# Mutations at an antibody interface with an AhpD family alkylhydroperoxidase

The surface covered by this antibody Fv, on an AhpD family alkylhydroperoxidase from Micrococcales, is mostly helical. Tryptophans, methionines and aliphatic side chains make it largely hydrophobic, with scattered aspartates and histidines and a proline-rich loop alongside.

Target sequence: MGADLLAIVDIRASQINRCAWCLDMHTADARKAGVEQRKIDLIAAWHEAPALFTEREPAALALTEQVTLLHHEGVTDDVWARVSAVYDEKETVHLLMAIAVINVWNRMNVTARTDLPPEPATAG

Starting Fv: VH: QVQLVESGGGSVQPGRSLRLSCEASGFTFSENAMHWVRQPPGKGLEWVSSISPLGLETAYADSVKGRFTISRDNARNSLYLQMNSLRLEDTAFYYCAKMDLIPFPFVPAEDYWGQGTLVTVSS VL: QSVLTQPPSASGTPGQRVTISCSGSSSNIIYFGVYWYQQLPGTAPKLLIYRNDKRPSGVPDRFSGSRSGTSASLAISGLRSEDEADYYCAAGEDPHTFAAVFGTGTKVTVL

Numbering is sequential within each chain. Every structure and binding outcome here comes from computation rather than experiment. Each candidate is built from, and compared with, the best design so far, called the incumbent.

## Heavy-chain p.Ile102Gln/p.Phe104Tyr and light-chain p.Pro95Ile

With these CDR-H3 and CDR-L3 mutations, the candidate ranks higher than the start and becomes the incumbent. All three positions retain contact with target Trp105. Light-chain Ile95 exchanges target Met25 for His26, while heavy-chain Tyr104 loses target Val104 and Met108. Heavy-chain Pro103 now also meets target Trp105, but these mixed changes do not clearly explain the gain.

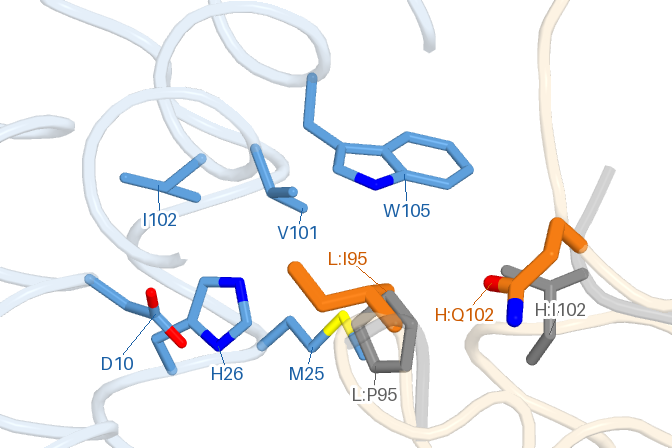
Light-chain p.Pro95Ile and heavy-chain p.Ile102Gln near target His26 and Trp105, with old side chains gray, new ones orange and target residues blue. Only one of the repeated predictions is pictured each time, with dashes for its possible hydrogen bonds; only those that persist from model to model count as bonds in the text.

## Heavy-chain p.Pro103Phe/p.Val107Phe and light-chain p.Tyr31Arg

This candidate is predicted to bind far more weakly and is discarded. In CDR-L1, light-chain Tyr31 lies against target Trp21, Asp24, Met25 and Pro117, hydrogen-bonding to Asp24. Arginine keeps only Met25 of these and forms a salt bridge with target Asp29. Apparently neither that bridge nor heavy-chain Phe107 packing against target Met108 compensates.

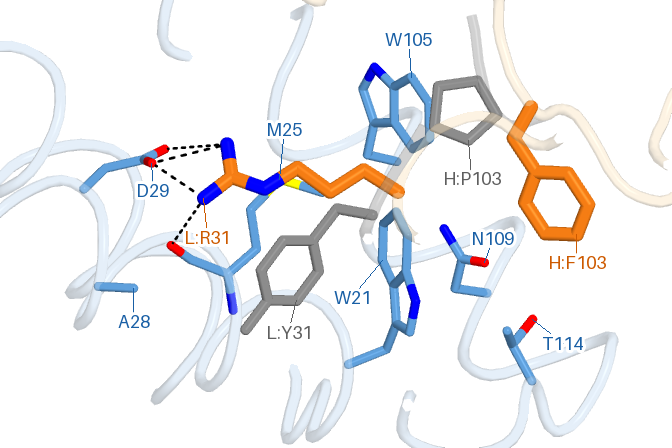
Light-chain p.Tyr31Arg and heavy-chain p.Pro103Phe with target Trp21, Met25, Asp29 and Trp105.

## Heavy-chain p.Glu57Asp/p.Tyr104Phe and light-chain p.Phe98Tyr

The combination comes out ahead in the prediction and is carried forward. Restored heavy-chain Phe104 regains target Val104 and Met108, a nonpolar patch that plausibly prefers a ring without a hydroxyl. In CDR-H2, the shorter Asp57 keeps the hydrogen bond to target His94 and adds packing, although heavy-chain Leu56 loses its backbone bond there. Light-chain residue 98 makes no lasting contact in either form.

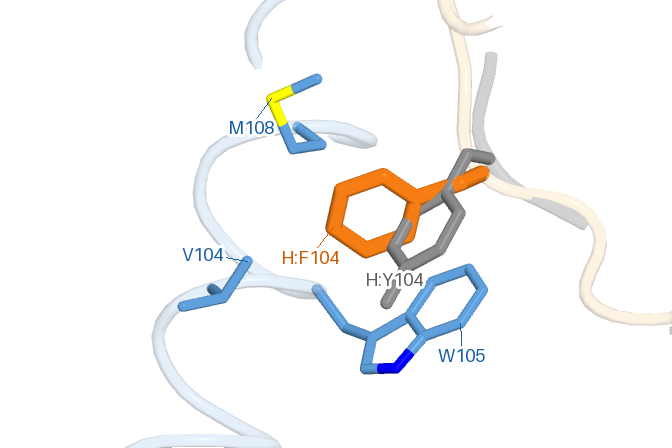
Heavy-chain p.Tyr104Phe beside target Val104, Trp105 and Met108.

## Heavy-chain p.Pro105Trp and light-chain p.Tyr31Val/p.Ile95Tyr

These mutations rank far lower, and the incumbent stays. The candidate cannot be placed reliably, so its contacts are unknown. Valine lacks the ring and hydroxyl of light-chain Tyr31, and tryptophan may be too bulky where heavy-chain Pro105 meets target Met108, Asn109 and Ala112.

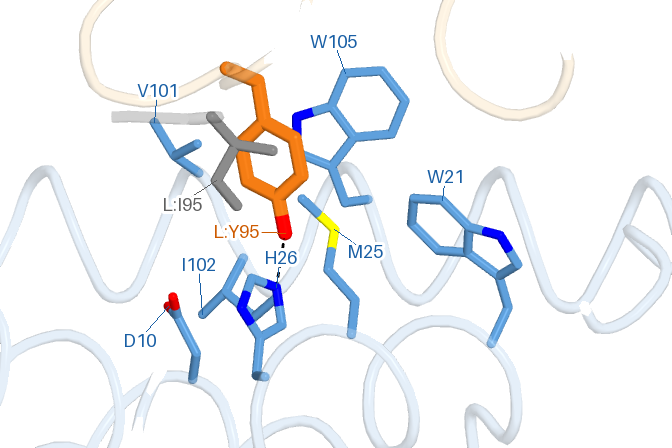
Light-chain p.Ile95Tyr among target His26, Val101, Ile102 and Trp105.

## Heavy-chain p.Pro103Thr and light-chain p.Asn28Gly

This candidate is expected to be a stronger binder and replaces the incumbent. Heavy-chain Thr103 only grazes target Trp105, whereas proline rests against both Trp21 and Trp105; light-chain residue 28 has no stable contact before or after. However, light-chain Phe32 gains both tryptophans and light-chain Ile95 gains target Val101. The benefit may be indirect, with more flexible loops letting their neighbours settle.

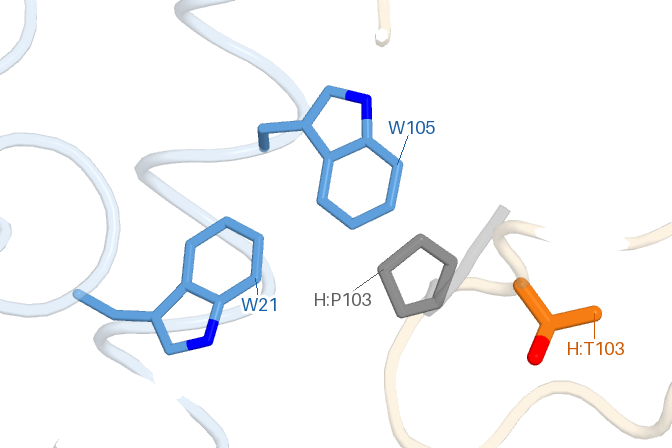
Heavy-chain p.Pro103Thr near target Trp21 and Trp105.

## Heavy-chain p.Phe106Tyr and light-chain p.Tyr31Phe

The pair is predicted to bind more weakly and is dropped. Light-chain Phe31 preserves the tyrosine's packing but loses its hydrogen bonds to target Asp24 and Trp21. Heavy-chain residue 106 touches target Ala112 either way, so the missing light-chain hydroxyl is the likelier cause, though it is not tested alone.

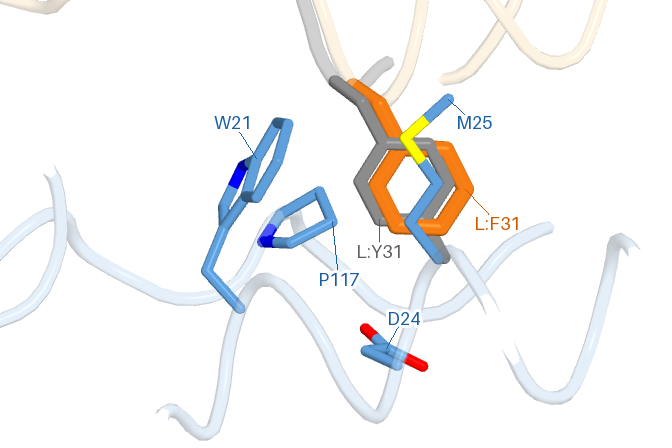
Light-chain p.Tyr31Phe with target Trp21, Asp24, Met25 and Pro117.

## Heavy-chain p.Leu54Phe/p.Phe106His and light-chain p.Ile30Tyr

This candidate ranks about level with the incumbent, which is retained. Light-chain Tyr30 extends contact from target Pro117 through Pro120, hydrogen-bonding to that loop's backbone. Heavy-chain His106 nearly loses target Ala112, while Phe54, like leucine, meets target Met97. Gain and loss may cancel.

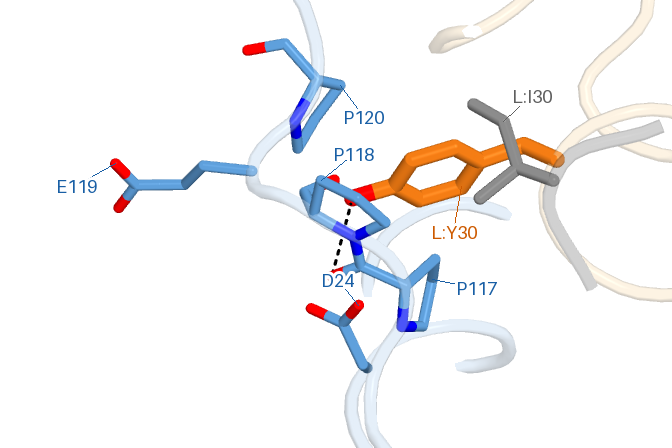
Light-chain p.Ile30Tyr alongside target Pro117, Pro118, Glu119 and Pro120.

## Heavy-chain p.Asp57Glu/p.Gln102Ile and light-chain p.Ile95Pro

These reversions come out behind in the prediction and are not kept. Light-chain Ile95 reaches target His26, Val101, Ile102 and Trp105, whereas proline reaches only Trp105. Heavy-chain Glu57 keeps its bond to target His94 but loses the packing, and heavy-chain residue 102 still meets target Trp105. Reduced packing probably contributes.

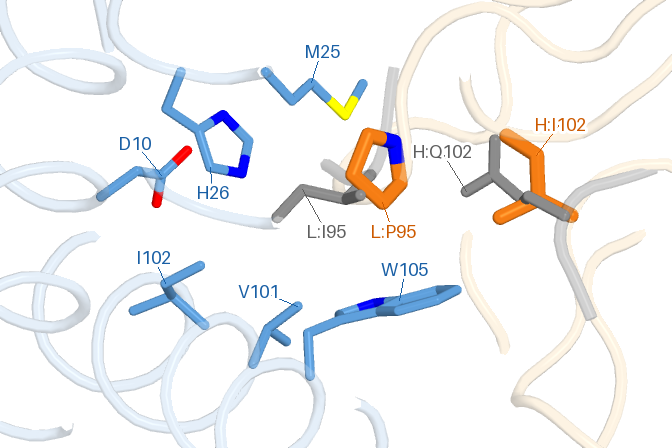
Light-chain p.Ile95Pro and heavy-chain p.Gln102Ile near target His26, Val101, Ile102 and Trp105.

## Heavy-chain p.Gln102Phe/p.Phe104Met/p.Pro105Val

A much weaker binder is expected from these CDR-H3 mutations, so the incumbent stands. Heavy-chain positions 102 and 104 keep their partners, but Val105 loses target Met108 and Asn109. Light-chain Tyr31 also loses its bond to the backbone of target Asp24. Proline's rigidity and phenylalanine's flat ring may provide a fit that their replacements cannot.

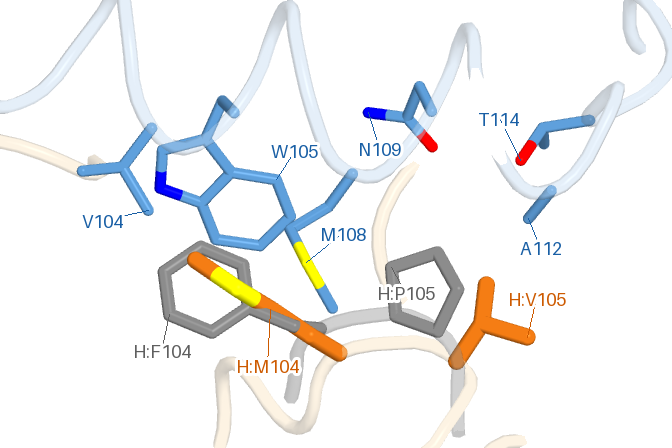
Heavy-chain p.Phe104Met/p.Pro105Val with target Trp105, Met108, Asn109 and Ala112.

## Light-chain p.Tyr31His/p.Phe32Trp/p.His96Leu

The candidate falls far behind in the prediction and is set aside. No dependable arrangement emerges from which to read contacts. In the incumbent, light-chain Phe32 lies against target Trp21, Met25 and Trp105, where a larger ring might crowd. Leucine, moreover, cannot reproduce the hydrogen bond between light-chain His96 and target Asp10.

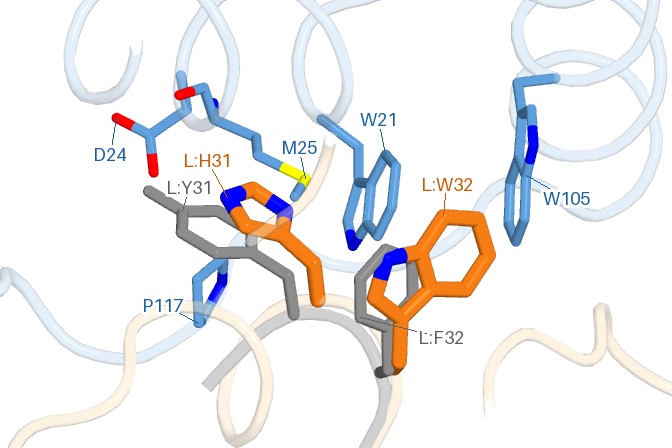
Light-chain p.Tyr31His/p.Phe32Trp overlaid on the incumbent's pose, with target Trp21, Asp24, Met25 and Trp105.

## Heavy-chain p.Leu56Tyr and light-chain p.Phe32Glu

This pair ranks far lower and is discarded. Light-chain Glu32 keeps target Met25 but loses both tryptophans, and a charge in this hydrophobic setting is probably costly. Heavy-chain Tyr56 keeps target Met97 and trades His94 for Val93, which may also contribute.

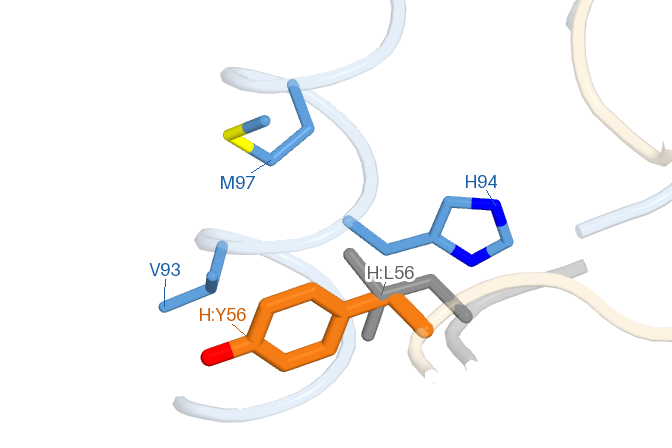
Heavy-chain p.Leu56Tyr beside target Val93, His94 and Met97.

## Heavy-chain p.Asp57Gln/p.Pro105Arg and light-chain p.His96Trp

Far weaker binding is predicted, leaving the incumbent in place. The modelled complex is too uncertain to interpret. All three side chains grow, and tryptophan may not fit where light-chain His96 sits among target Leu6, Asp10, Ala98 and Val101.

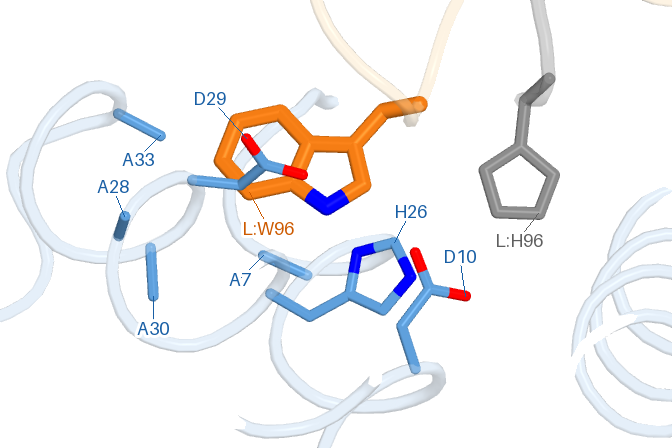
Light-chain p.His96Trp overlaid on the incumbent's pose, near target Asp10, His26 and Asp29.

## Heavy-chain p.Pro105Lys/p.Phe106Tyr/p.Val107Tyr

This CDR-H3 candidate ranks lower and is not adopted. Heavy-chain Lys105 hydrogen-bonds to the backbone of target Ala112 but gives up proline's contacts with Met108 and Asn109, apparently a poor exchange. Heavy-chain Tyr106 stays against target Ala112, and its neighbour Tyr107 finds no consistent partner.

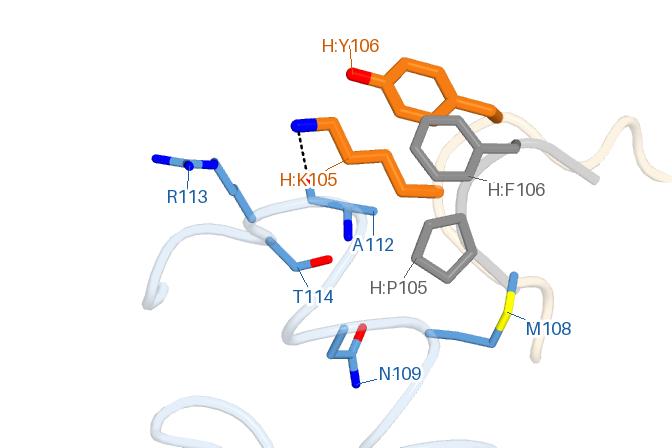
Heavy-chain p.Pro105Lys/p.Phe106Tyr with target Met108, Asn109 and Ala112.

## Heavy-chain p.Phe104Trp/p.Phe106Tyr and light-chain p.Tyr31Leu

The candidate is expected to be a far weaker binder and is dropped. Light-chain Leu31 retains target Trp21 and Met25 but loses Asp24 and Pro117, again suggesting a preference for tyrosine. Both heavy-chain rings keep their partners, although their added bulk may explain why the intervening Pro105 loses target Asn109.

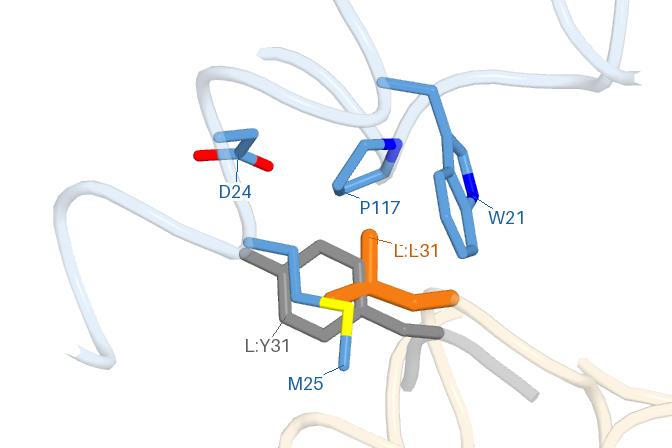
Light-chain p.Tyr31Leu with target Trp21, Asp24, Met25 and Pro117.

## The resulting design and the target's preferences

The best design combines heavy-chain p.Glu57Asp/p.Ile102Gln/p.Pro103Thr with light-chain p.Asn28Gly/p.Pro95Ile/p.Phe98Tyr. It ranks far higher than the start, with a confidently predicted interface.

Final Fv: VH: QVQLVESGGGSVQPGRSLRLSCEASGFTFSENAMHWVRQPPGKGLEWVSSISPLGLDTAYADSVKGRFTISRDNARNSLYLQMNSLRLEDTAFYYCAKMDLQTFPFVPAEDYWGQGTLVTVSS VL: QSVLTQPPSASGTPGQRVTISCSGSSSGIIYFGVYWYQQLPGTAPKLLIYRNDKRPSGVPDRFSGSRSGTSASLAISGLRSEDEADYYCAAGEDIHTYAAVFGTGTKVTVL

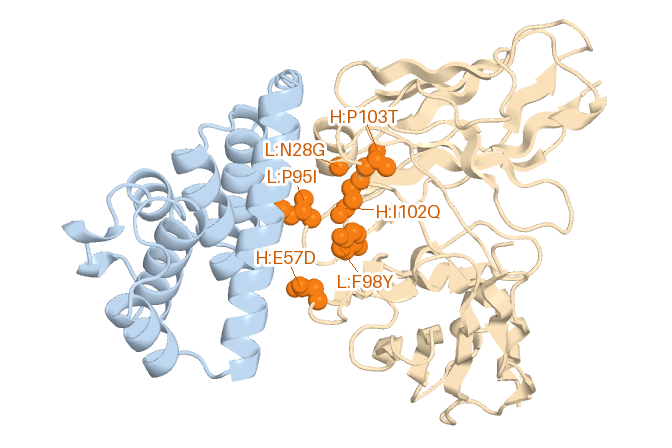
The final complex, with the target pale blue, the binder pale orange and side chains differing from the start as orange spheres.

The predictions favor hydrophobic packing around target Trp105, supplied by light-chain Phe32 and Ile95 and heavy-chain Phe104, with compact heavy-chain Pro105 against target Met108 and Asn109. They also favor side chains that both pack and hydrogen-bond: light-chain Tyr31 at target Asp24, light-chain His96 at target Asp10 and heavy-chain Asp57 at target His94. Light-chain position 30 and heavy-chain position 54 appear to tolerate aromatic rings.

The predictions disfavor replacing light-chain Tyr31 or His96, replacing heavy-chain Pro105, or placing a negative charge at light-chain position 32. Because every candidate carries several mutations, these single-residue preferences remain inferences.